Notebook: antibody variants against a helix-turn-helix protein

Target, a sigma factor-like helix-turn-helix DNA-binding protein from Metamycoplasmataceae: MKNKNTSLELREEYIKVFQKYSHVLTQNQYQIFHLYYIEDLSLSEIANILATTRANVHDTLTKARNNLKPFLFIE
Starting antibody, VH then VL: VH: QVQLVESGGGVVQPGGSLRLSCAASGFTFNWYGMHWVRQVPGKGLEWVAIIFAVGSIIYYADSVQGRFTISRDNSKKTLFLRMNSLRAEDTAVYYCAKRYLGRSHIDYWGQGTLVTVSS VL: DIQMTQSPSTLSASVGDRVTITCRASQGNISSLAWYQQKPGKAPKLLIYKASNLQSGVPSRFSGSGSGTEFTLTITSLQPEDFATYYCQQHSYIATFGQGTKVEIK

In silico complex, binder last:
């Protein structure tokens, strides 16, 4: 069934699939996804913490989401 | 249910050291950032330190930087605070506190353990 | 570093009163603000997160509002169990508490 169109519901769904399917992520994707979704840090905060750019954090997060997308809304 | 139980408080002389422990249960400990927060009896809350679950990421309040060390043992589900070079102003109840999954606020606090620094 | 200042520091009120507590940040764009209640001898309890979201199990007479640098906690009809000290907290990875507001019986 198609999910609701609220961004809060989508965020919570990504957290659920991460808990089950995080093994599909690279180590870098895992770390950045965890800091963003589990620890609720901004892209800029993560960039500072990991000594990288906001753009790199954004790109890595996008790749992590894409790897988790096939598992959204399963059962 | 989530439980956080602090221990290791007591009376210590200025310049002394003390190690606090916080035993955690009822949640997946290694997914959550953890805080220490303190409160002088009858006064307000003062944040002390944070340790995240990933990346060995640690931050301290300016007032304790260089004297206190936060650490965690994920296999024992235990948070620690080693306090060195203790001063009278470190006298407080020390709380262990858990971050909420997917958010940055604190959802559970321990009961606290009292540290008294006096001669 | 962000400073959080609450006002008033102490507030006297009667049962049934409407109470408002203000929390102000020293600089802008607070992304997450929480309110806690603490009774003597007890650990703090979460009431409100992200400025306006009511924590599960908290009575609906509690509400939060605000954005940017100014936030309020409102109790619309004060009850005997609401006499306590209230703290705001800004958080990211560095947590900053306001100094507290004690709500006392008049």
């Amino acid at each position: 069934m198609k999910n609701k169109n609220t961004s809060l519901e989508l965020r919570e769904e990504y957290i659920k699939v991460f808990q089950k399917y995080s093994h599909v992520l690279t180590q870098n994707q895992y770390q950045i996804f965890h800091l963003y979704y589990i620890e609720d840090l901004s892209l800029s905060e993560i960039a500072n913490i990991l000594a990288t750019t906001r753009a790199n954090v954004h790109d890595t997060l996008t790749k992590a989401r894409n790897n988790l997308k096939p598992f959204l809304f399963i059962e | 249910q989530v439980q956080l139980v602090e221990s290791g408080g007591g009376v210590v002389q200025p310049g002394g050291s003390l190690r606090l422990s916080c035993a955690a249960s009822g949640f997946t400990f290694n997914w959550y950032g953890m805080h220490w927060v303190r409160q002088v009896p009858g006064k307000g809350l003062e944040w002390v330190a944070i340790i995240f679950a990933v990346g060995s990421i640690i931050y301290y309040a300016d007032s304790v930087q260089g004297r206190f060390t936060i650490s965690r043992d994920n296999s024992k589900k235990t948070l620690f605070l080693r306090m060195n070079s203790l001063r009278a102003e470190d006298t407080a109840v020390y709380y262990c506190a858990k971050r909420y999954l997917g958010r940055s606020h604190i959802d559970y606090w321990g009961q606290g353990t009292l540290v008294t620094v006096s001669s | 570093d962000i400073q959080m200042t609450q006002s008033p520091s102490t507030l006297s009120a009667s049962v049934g009163d409407r109470v408002t507590i203000t929390c102000r940040a020293s600089q802008g764009n607070i992304s997450s603000l929480a309110w806690y209640q603490q009774k003597p001898g007890k650990a703090p309890k979460l009431l409100i997160y992200k400025a306006s979201n009511l924590q599960s199990g908290v009575p609906s007479r509690f509400s939060g509002s605000g954005s940017g640098t100014e936030f309020t906690l409102t109790i619309t009809s004060l009850q005997p169990e609401d006499f306590a000290t209230y703290y705001c907290q800004q958080h990211s990875y560095i947590a900053t508490f306001g100094q507290g507001t004690k709500v006392e019986i008049k």

Residues are numbered sequentially along each chain. Each verdict condenses a structure prediction model's view of the interface; neither the structures nor the outcomes are laboratory measurements. The first parent sequence is the starting antibody, and a variant becomes the new parent only if it is predicted to bind better.

The modelled site combines nonpolar target residues (Ile15, Leu35, Ile38, Leu41, Ile49) with acidic ones (Glu12, Glu39, Asp40, Glu45). In the heavy chain, CDR-H1 and CDR-H2 lie against Gln19, His34, Leu35, Glu39, Leu41 and Ile49, while CDR-H3 runs along Ile15, Ile38 and Glu39 and reaches Glu12. The light chain contributes Lys50 near Asp40, and Ser92 and Tyr93 near Glu45.

1. The first variant carries heavy-chain Arg99→Gln and Ser104→Ala, both in CDR-H3. In the parent sequence, Arg99 forms a salt bridge with target Glu39 and hydrogen-bonds to its backbone; Ser104 only grazes Glu39 and Asp40. So here's the deal with this variant: it is predicted to bind the target far worse, and the parent sequence stands. Neither new residue is placed confidently. Glutamine has no charge with which to pair with Glu39, a likely part of the loss, though the two replacements are not separated.

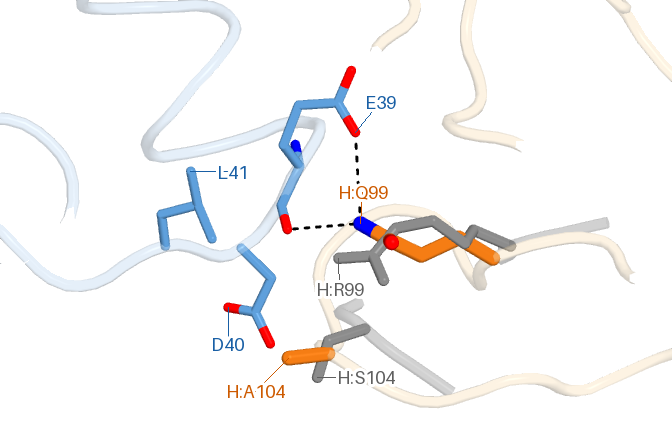
Heavy-chain Arg99→Gln and Ser104→Ala near target Glu39, Asp40 and Leu41, with the old side chains gray, the new ones orange and the target blue. Only one of the repeated predictions is pictured each time, with dashes for its possible hydrogen bonds; the text follows the consensus of the predictions, so the two can differ.

2. Heavy-chain Gly33→Arg alters CDR-H1, where the glycine's backbone hydrogen-bonds to target Glu39. Introducing Gly33→Arg into the binder is predicted to lower its affinity for the target, so the replacement is dropped. The model gives no reliable position for Arg33. Its bulk is the probable problem, at a spot previously filled by a residue with no side chain.

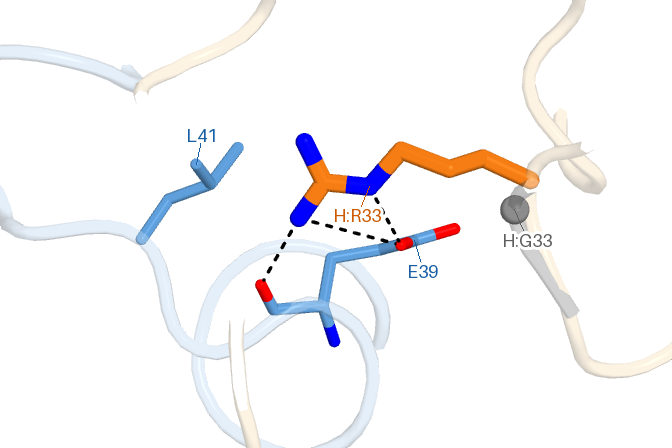
Heavy-chain Gly33→Arg near target Glu39 and Leu41.

3. Four heavy-chain replacements come together: Ile57→Gly in CDR-H2, and Arg99→Leu, Gly102→Trp and Arg103→Lys in CDR-H3. Ile57 packs against target Leu35 and Ile49, Arg99 pairs with Glu39, Gly102 shares a backbone hydrogen bond with Ile38, and Arg103 forms a salt bridge with Glu12. Owing to these replacements, the complex is predicted to weaken greatly, and the parent sequence is kept. No new contact is modelled with confidence. Lost nonpolar surface, lost charge and added bulk could each contribute, and nothing here tells them apart.

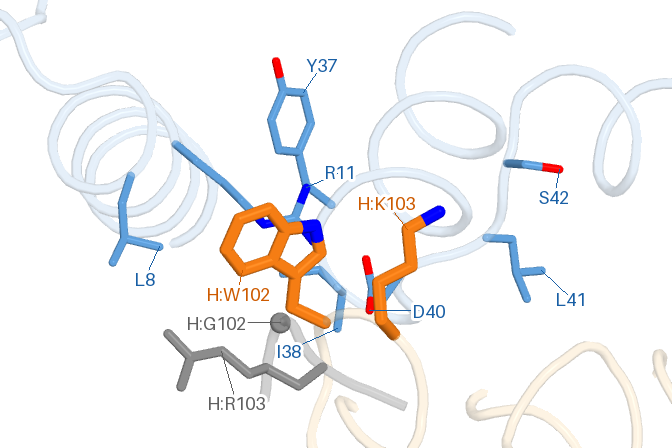
Heavy-chain Gly102→Trp and Arg103→Lys, with the variant laid onto the earlier design's pose, near target residues including Arg11, Ile38, Asp40 and Leu41.

4. This variant pairs heavy-chain Leu101→Phe with Gly102→Ala. Leu101 packs against target Ile15 and Ile38, and Gly102 exchanges a backbone hydrogen bond with Ile38. The pair, compared with the parent sequence, is predicted to reduce affinity for the target, and neither replacement is retained. Both new residues lack a dependable placement. Each is larger than the one it replaces, so crowding against the helix is a fair guess, without showing which matters more.

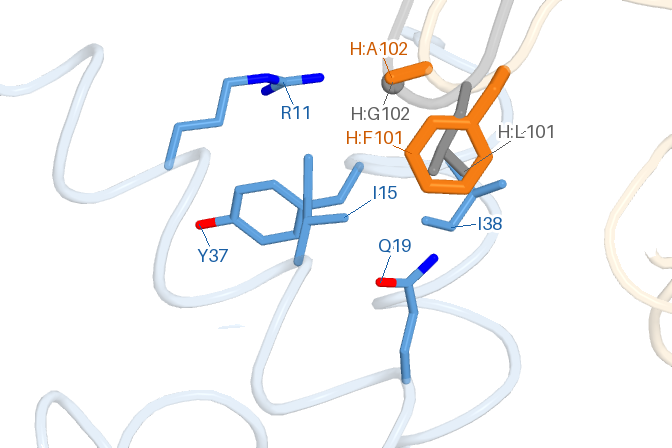
Heavy-chain Leu101→Phe and Gly102→Ala near target Arg11, Ile15, Gln19, Tyr37 and Ile38.

5. Heavy-chain Tyr32→Asn, in CDR-H1, is joined by light-chain Lys50→Tyr, in CDR-L2. Tyr32 makes only slight contact with target Glu39; Lys50 forms a salt bridge with Asp40. So here's the deal with this variant: it is predicted to bind the target better, and it becomes the parent sequence. Asn32 has no steady contact, while light-chain Tyr50 now packs against Leu8. Nearby, the heavy-chain backbone bonds to Glu39 move from Gly33 to Ala53 and Val54, and Trp31 loses its bond to His34. These exchanges do not clearly explain the gain, nor which replacement brings it.

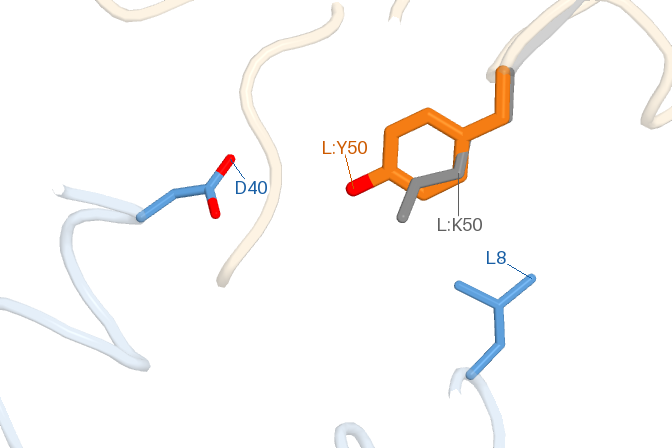
Light-chain Lys50→Tyr near target Leu8 and Asp40, with the old binder laid onto the new pose.

6. Heavy-chain Leu101→Ile is tested alone. In the parent sequence, Leu101 packs against target Ile15 and Ile38. Introducing Leu101→Ile is predicted to keep the binder's affinity for the target about the same, and the parent sequence retains leucine. Ile101 still packs against Ile38 but no longer against Ile15. The two side chains are alike in size and both nonpolar, which probably accounts for the small effect.

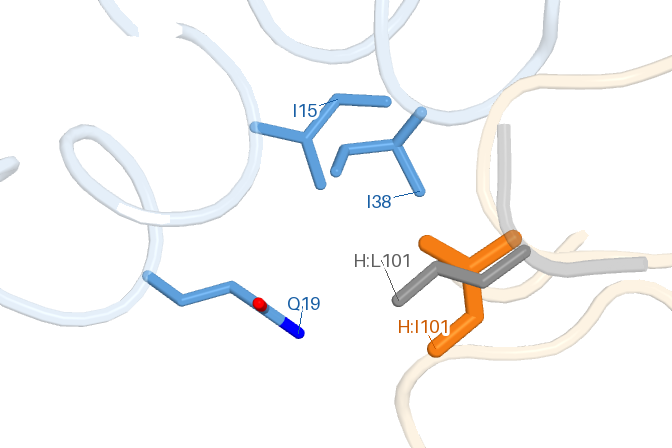
Heavy-chain Leu101→Ile near target Ile15, Gln19 and Ile38.

7. Heavy-chain Val54→Gly is combined with Arg99→Met. Val54 packs against target His34 and its backbone hydrogen-bonds to Glu39; the side chain of Arg99 hydrogen-bonds to the Glu39 backbone. Owing to the two replacements, the complex is predicted to weaken, and the parent sequence carries on. Gly54 keeps only faint contact with His34 and Glu39, and Met99 merely brushes Glu39. Glycine offers no side chain to pack and methionine no charge, so either change may be costly.

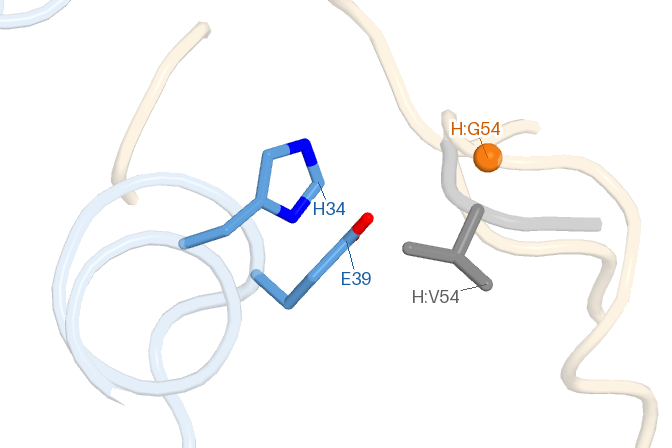
Heavy-chain Val54→Gly near target His34 and Glu39.

8. Two CDR-H3 positions change: heavy-chain Leu101→Ala and Arg103→Tyr. Leu101 packs against target Ile15 and Ile38, and Arg103 forms a salt bridge with Glu12. The pair, compared with the parent sequence, is predicted to preserve affinity for the target at about the same level, and it is not adopted. Ala101 scarcely reaches Ile38, but Tyr103 hydrogen-bonds to Glu12. Elsewhere, Phe52 gains packing on Ile49 and Val54 on Leu35, which may offset what the smaller alanine gives up.

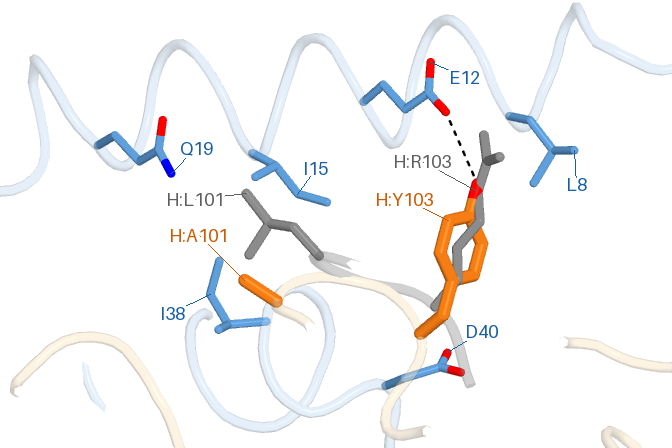
Heavy-chain Leu101→Ala and Arg103→Tyr near target residues including Glu12, Ile15, Ile38 and Asp40.

9. Heavy-chain Phe52→Val is a single replacement in CDR-H2, where Phe52 packs against target Glu39 and Leu41. So here's the deal with this variant: it is predicted to bind the target worse, and phenylalanine stays. Val52 still packs against Glu39 but loses Leu41, and the backbone bond from Val54 to Glu39 disappears. New contacts from Tyr59, Arg99 and light-chain Tyr93 do not make up for this. The smaller side chain probably leaves part of the surface uncovered.

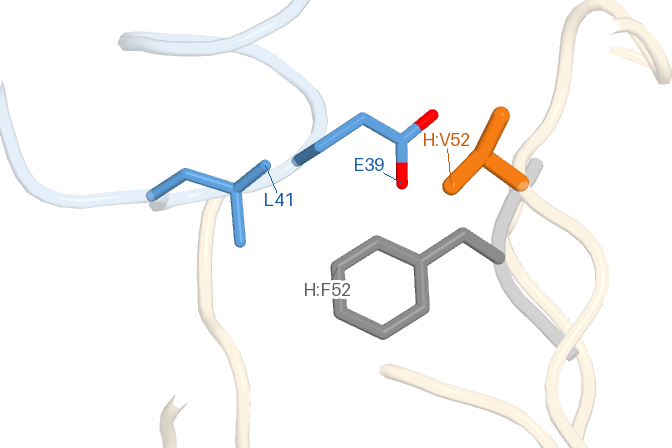
Heavy-chain Phe52→Val near target Glu39 and Leu41.

10. Heavy-chain Ser104→Arg is also made alone. Ser104, in CDR-H3, has a backbone hydrogen bond to target Asp40. Introducing Ser104→Arg into the binder is predicted to raise its affinity for the target, and Arg104 enters the parent sequence. The new side chain hydrogen-bonds to the Asp40 backbone, packs against Asp40 and forms a salt bridge with Glu45. A positive charge beside two acidic residues is the likely reason.

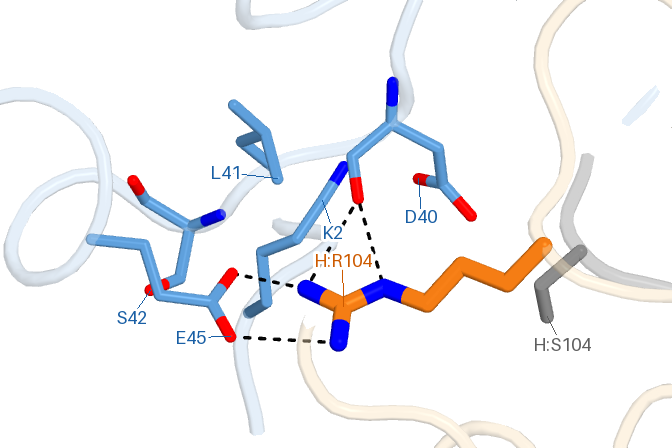
Heavy-chain Ser104→Arg near target Lys2, Asp40, Leu41, Ser42 and Glu45.

11. Four heavy-chain replacements are made at once: Trp31→Ile, Ser56→Asn, Leu101→Ile and His105→Ala. Trp31 packs against target Phe18, Gln19 and Ile38, and Leu101 against Ile15 and Ile38; Ser56 and His105 have no steady contact. Owing to this set, the complex is predicted to strengthen, and all four replacements join the parent sequence. Ile31 packs only against Gln19 but gains a backbone bond to His34. Gly33 again bonds to Glu39 through its backbone, and Val54 spreads onto Tyr30 and Gln31. A smaller residue at 31 may let the loop settle closer, but the set is never divided.

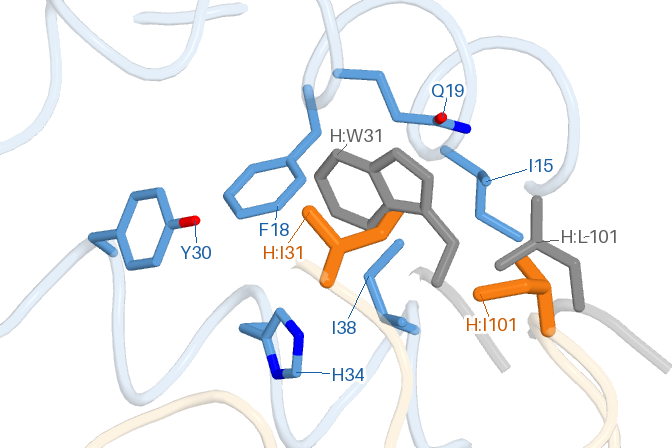
Heavy-chain Trp31→Ile and Leu101→Ile near target residues including Ile15, Phe18, Gln19, His34 and Ile38.

12. Heavy-chain Arg103→Ile is paired with light-chain Tyr50→Lys. Arg103 forms a salt bridge with target Glu12, and Tyr50 now hydrogen-bonds to Asp40. The pair, compared with the parent sequence, is predicted to preserve affinity for the target, with little change either way, and is left out. Ile103 touches Ile38 and Asp40 only lightly, as Lys50 does Asp40. Even without the charge pair to Glu12 the prediction holds, so that contact probably contributes little.

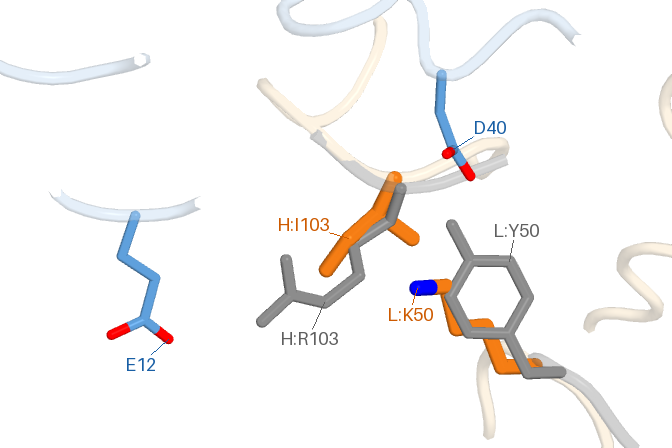
Heavy-chain Arg103→Ile and light-chain Tyr50→Lys near target Glu12 and Asp40.

13. Light-chain Ser31→Asn changes a CDR-L1 residue that has no steady contact with the target. So here's the deal with this variant: it is predicted to bind the target about the same, and the parent sequence keeps serine. Asn31 makes no steady contact either. One small polar residue replaces another away from the interface, so little effect is unsurprising.

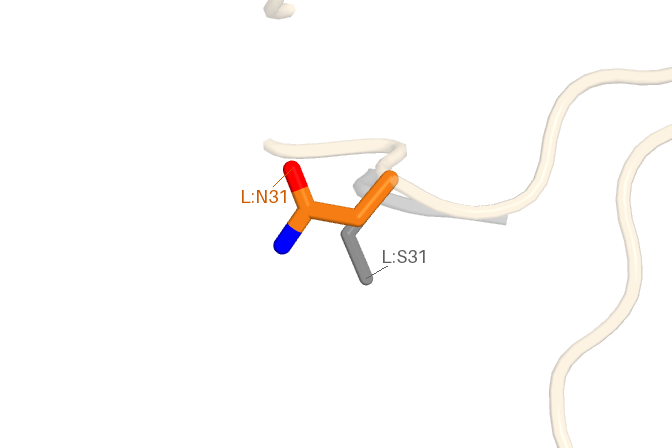
Light-chain Ser31→Asn, with no target residue close enough to be drawn.

14. Heavy-chain Phe52→Trp is joined by Ile101→Leu. Phe52 packs against target Glu39, and Ile101 against Ile38. Introducing both into the binder is predicted to lower its affinity for the target by a large margin, and both are rejected. On paper the contacts grow: Trp52 packs against Leu35, Glu39, Leu41 and Ile49, and Leu101 regains Ile15. Val54, however, loses Tyr30 and Leu35. The contacts alone do not explain so large a drop; tryptophan's extra size may displace its neighbor.

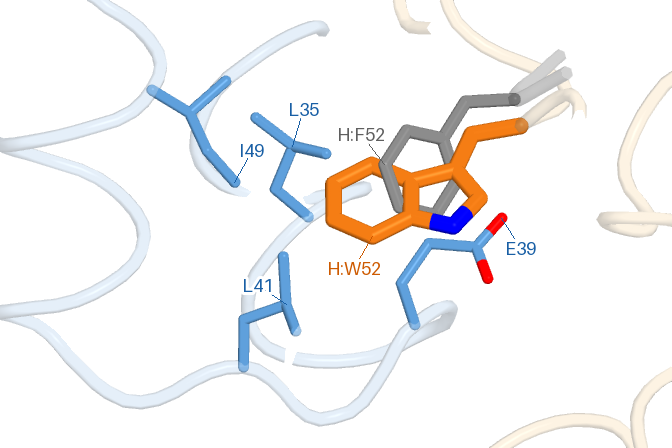
Heavy-chain Phe52→Trp near target Leu35, Glu39, Leu41 and Ile49.

15. This variant combines heavy-chain Thr28→Asp with light-chain Asn29→Ile, Tyr50→Lys and Asn53→Ser. Thr28 lightly touches target Gln19, Tyr50 hydrogen-bonds to Asp40, and the two asparagines have no steady contact. Owing to these replacements, the complex is expected to stay about as strong as before, and the parent sequence does not change. Lys50 forms a salt bridge with Asp40, while the other three new residues make no steady contact. At position 50, a charge pair seems to stand in for the hydrogen bond.

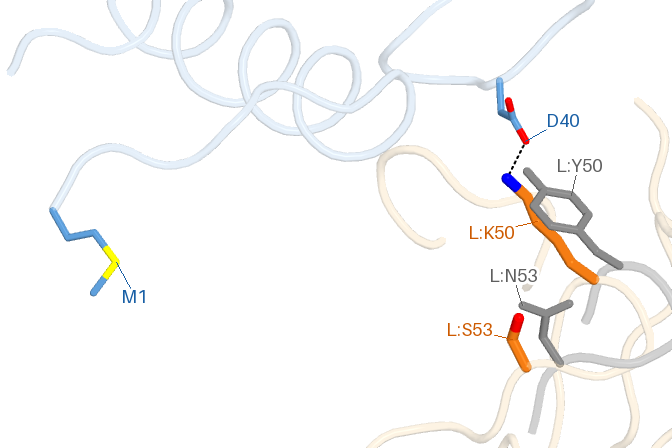
Light-chain Tyr50→Lys and Asn53→Ser near target Met1 and Asp40.

16. Heavy-chain Ile31→Thr, Asn32→Gly and Tyr59→Phe are combined with light-chain Tyr50→Val. Ile31 packs against target Gln19 and bonds to His34 through its backbone; Asn32 and Tyr59 lightly touch Glu39 and Ile49; Tyr50 hydrogen-bonds to Asp40. The set, compared with the parent sequence, is predicted to reduce affinity for the target severely, and none of it is kept. Thr31 retains the backbone bond but not the packing, Phe59 gains Ile49, and Val50 loses Asp40. Valine cannot hydrogen-bond through its side chain, one possible factor among several.

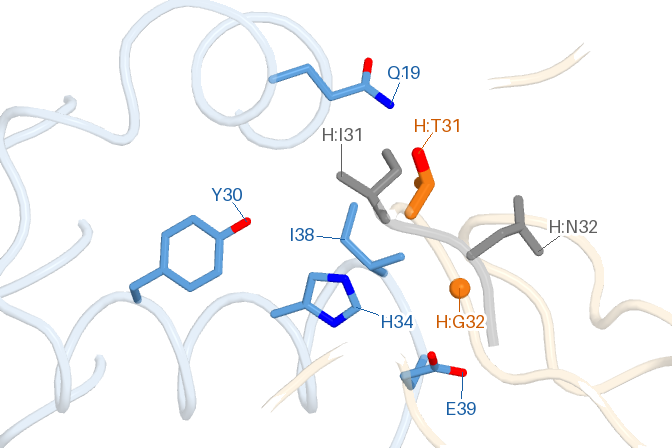
Heavy-chain Ile31→Thr and Asn32→Gly near target Gln19, Tyr30, His34, Ile38 and Glu39.

17. Heavy-chain Phe52→Arg is made with light-chain Asn53→Leu. Phe52 packs against target Glu39, and Asn53 has no steady contact. So here's the deal with this variant: it is predicted to bind the target worse, and the parent sequence stays in place. Arg52 packs against Glu39 and adds a salt bridge to it, Leu53 remains without steady contact, and light-chain Tyr93 no longer packs against Glu45. The added charge pair evidently does not compensate, perhaps because arginine is a poor substitute for a nonpolar ring here.

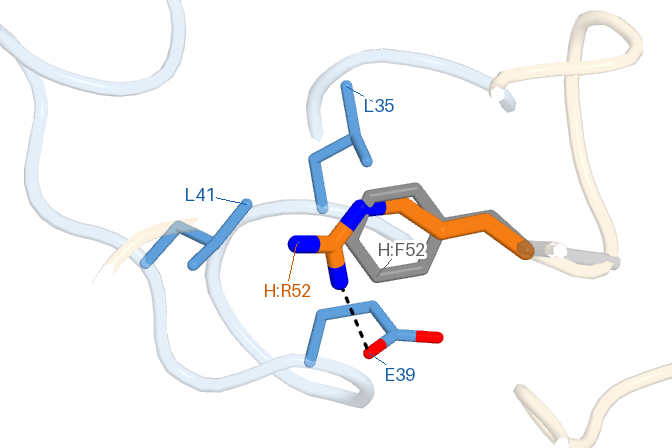
Heavy-chain Phe52→Arg near target Leu35, Glu39 and Leu41.

The best design overall is therefore the variant from paragraph 11, predicted to bind far better than the starting antibody, with moderate confidence in its modelled interface. It carries heavy-chain Trp31→Ile, Tyr32→Asn, Ser56→Asn, Leu101→Ile, Ser104→Arg and His105→Ala, and light-chain Lys50→Tyr.

Final antibody, VH then VL: VH: QVQLVESGGGVVQPGGSLRLSCAASGFTFNINGMHWVRQVPGKGLEWVAIIFAVGNIIYYADSVQGRFTISRDNSKKTLFLRMNSLRAEDTAVYYCAKRYIGRRAIDYWGQGTLVTVSS VL: DIQMTQSPSTLSASVGDRVTITCRASQGNISSLAWYQQKPGKAPKLLIYYASNLQSGVPSRFSGSGSGTEFTLTITSLQPEDFATYYCQQHSYIATFGQGTKVEIK

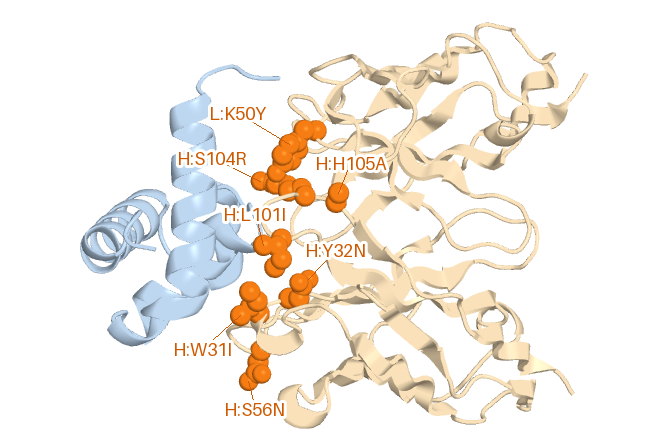
The whole final complex, with the target pale blue, the binder pale orange and the side chains that differ from the start shown as orange spheres.

What the predictions favor for this target is a heavy-chain surface that is nonpolar in the middle and positively charged where it meets acidic residues. The clearest lesson is heavy-chain position 104, where arginine alone brings a gain beside Asp40 and Glu45. Position 52 favors phenylalanine: valine alone is worse, and tryptophan and arginine are worse in combinations. Position 33 favors glycine over arginine. Arginine at 99 suits Glu39, since every variant that removes it does worse, though always alongside other changes. Valine at 54 and isoleucine at 57 appear useful for packing around His34, Leu35 and Ile49, on similarly mixed evidence.

Position 101 needs only a modest nonpolar side chain: leucine and isoleucine are close to interchangeable, alanine is tolerated in one pair, and phenylalanine appears only in a weaker one. Glycine at 102 is best left alone, as both variants that enlarge it lose. Position 103 is permissive, and its salt bridge to Glu12 looks dispensable. Isoleucine at 31 belongs to an improved set, but its own share is unknown. In the light chain, position 50 accepts tyrosine or lysine near Asp40, while valine appears only in a much weaker combination. The main things to avoid are bulk at the glycines, loss of positive charge facing Glu39, and the assumption that more contacts mean a better binder.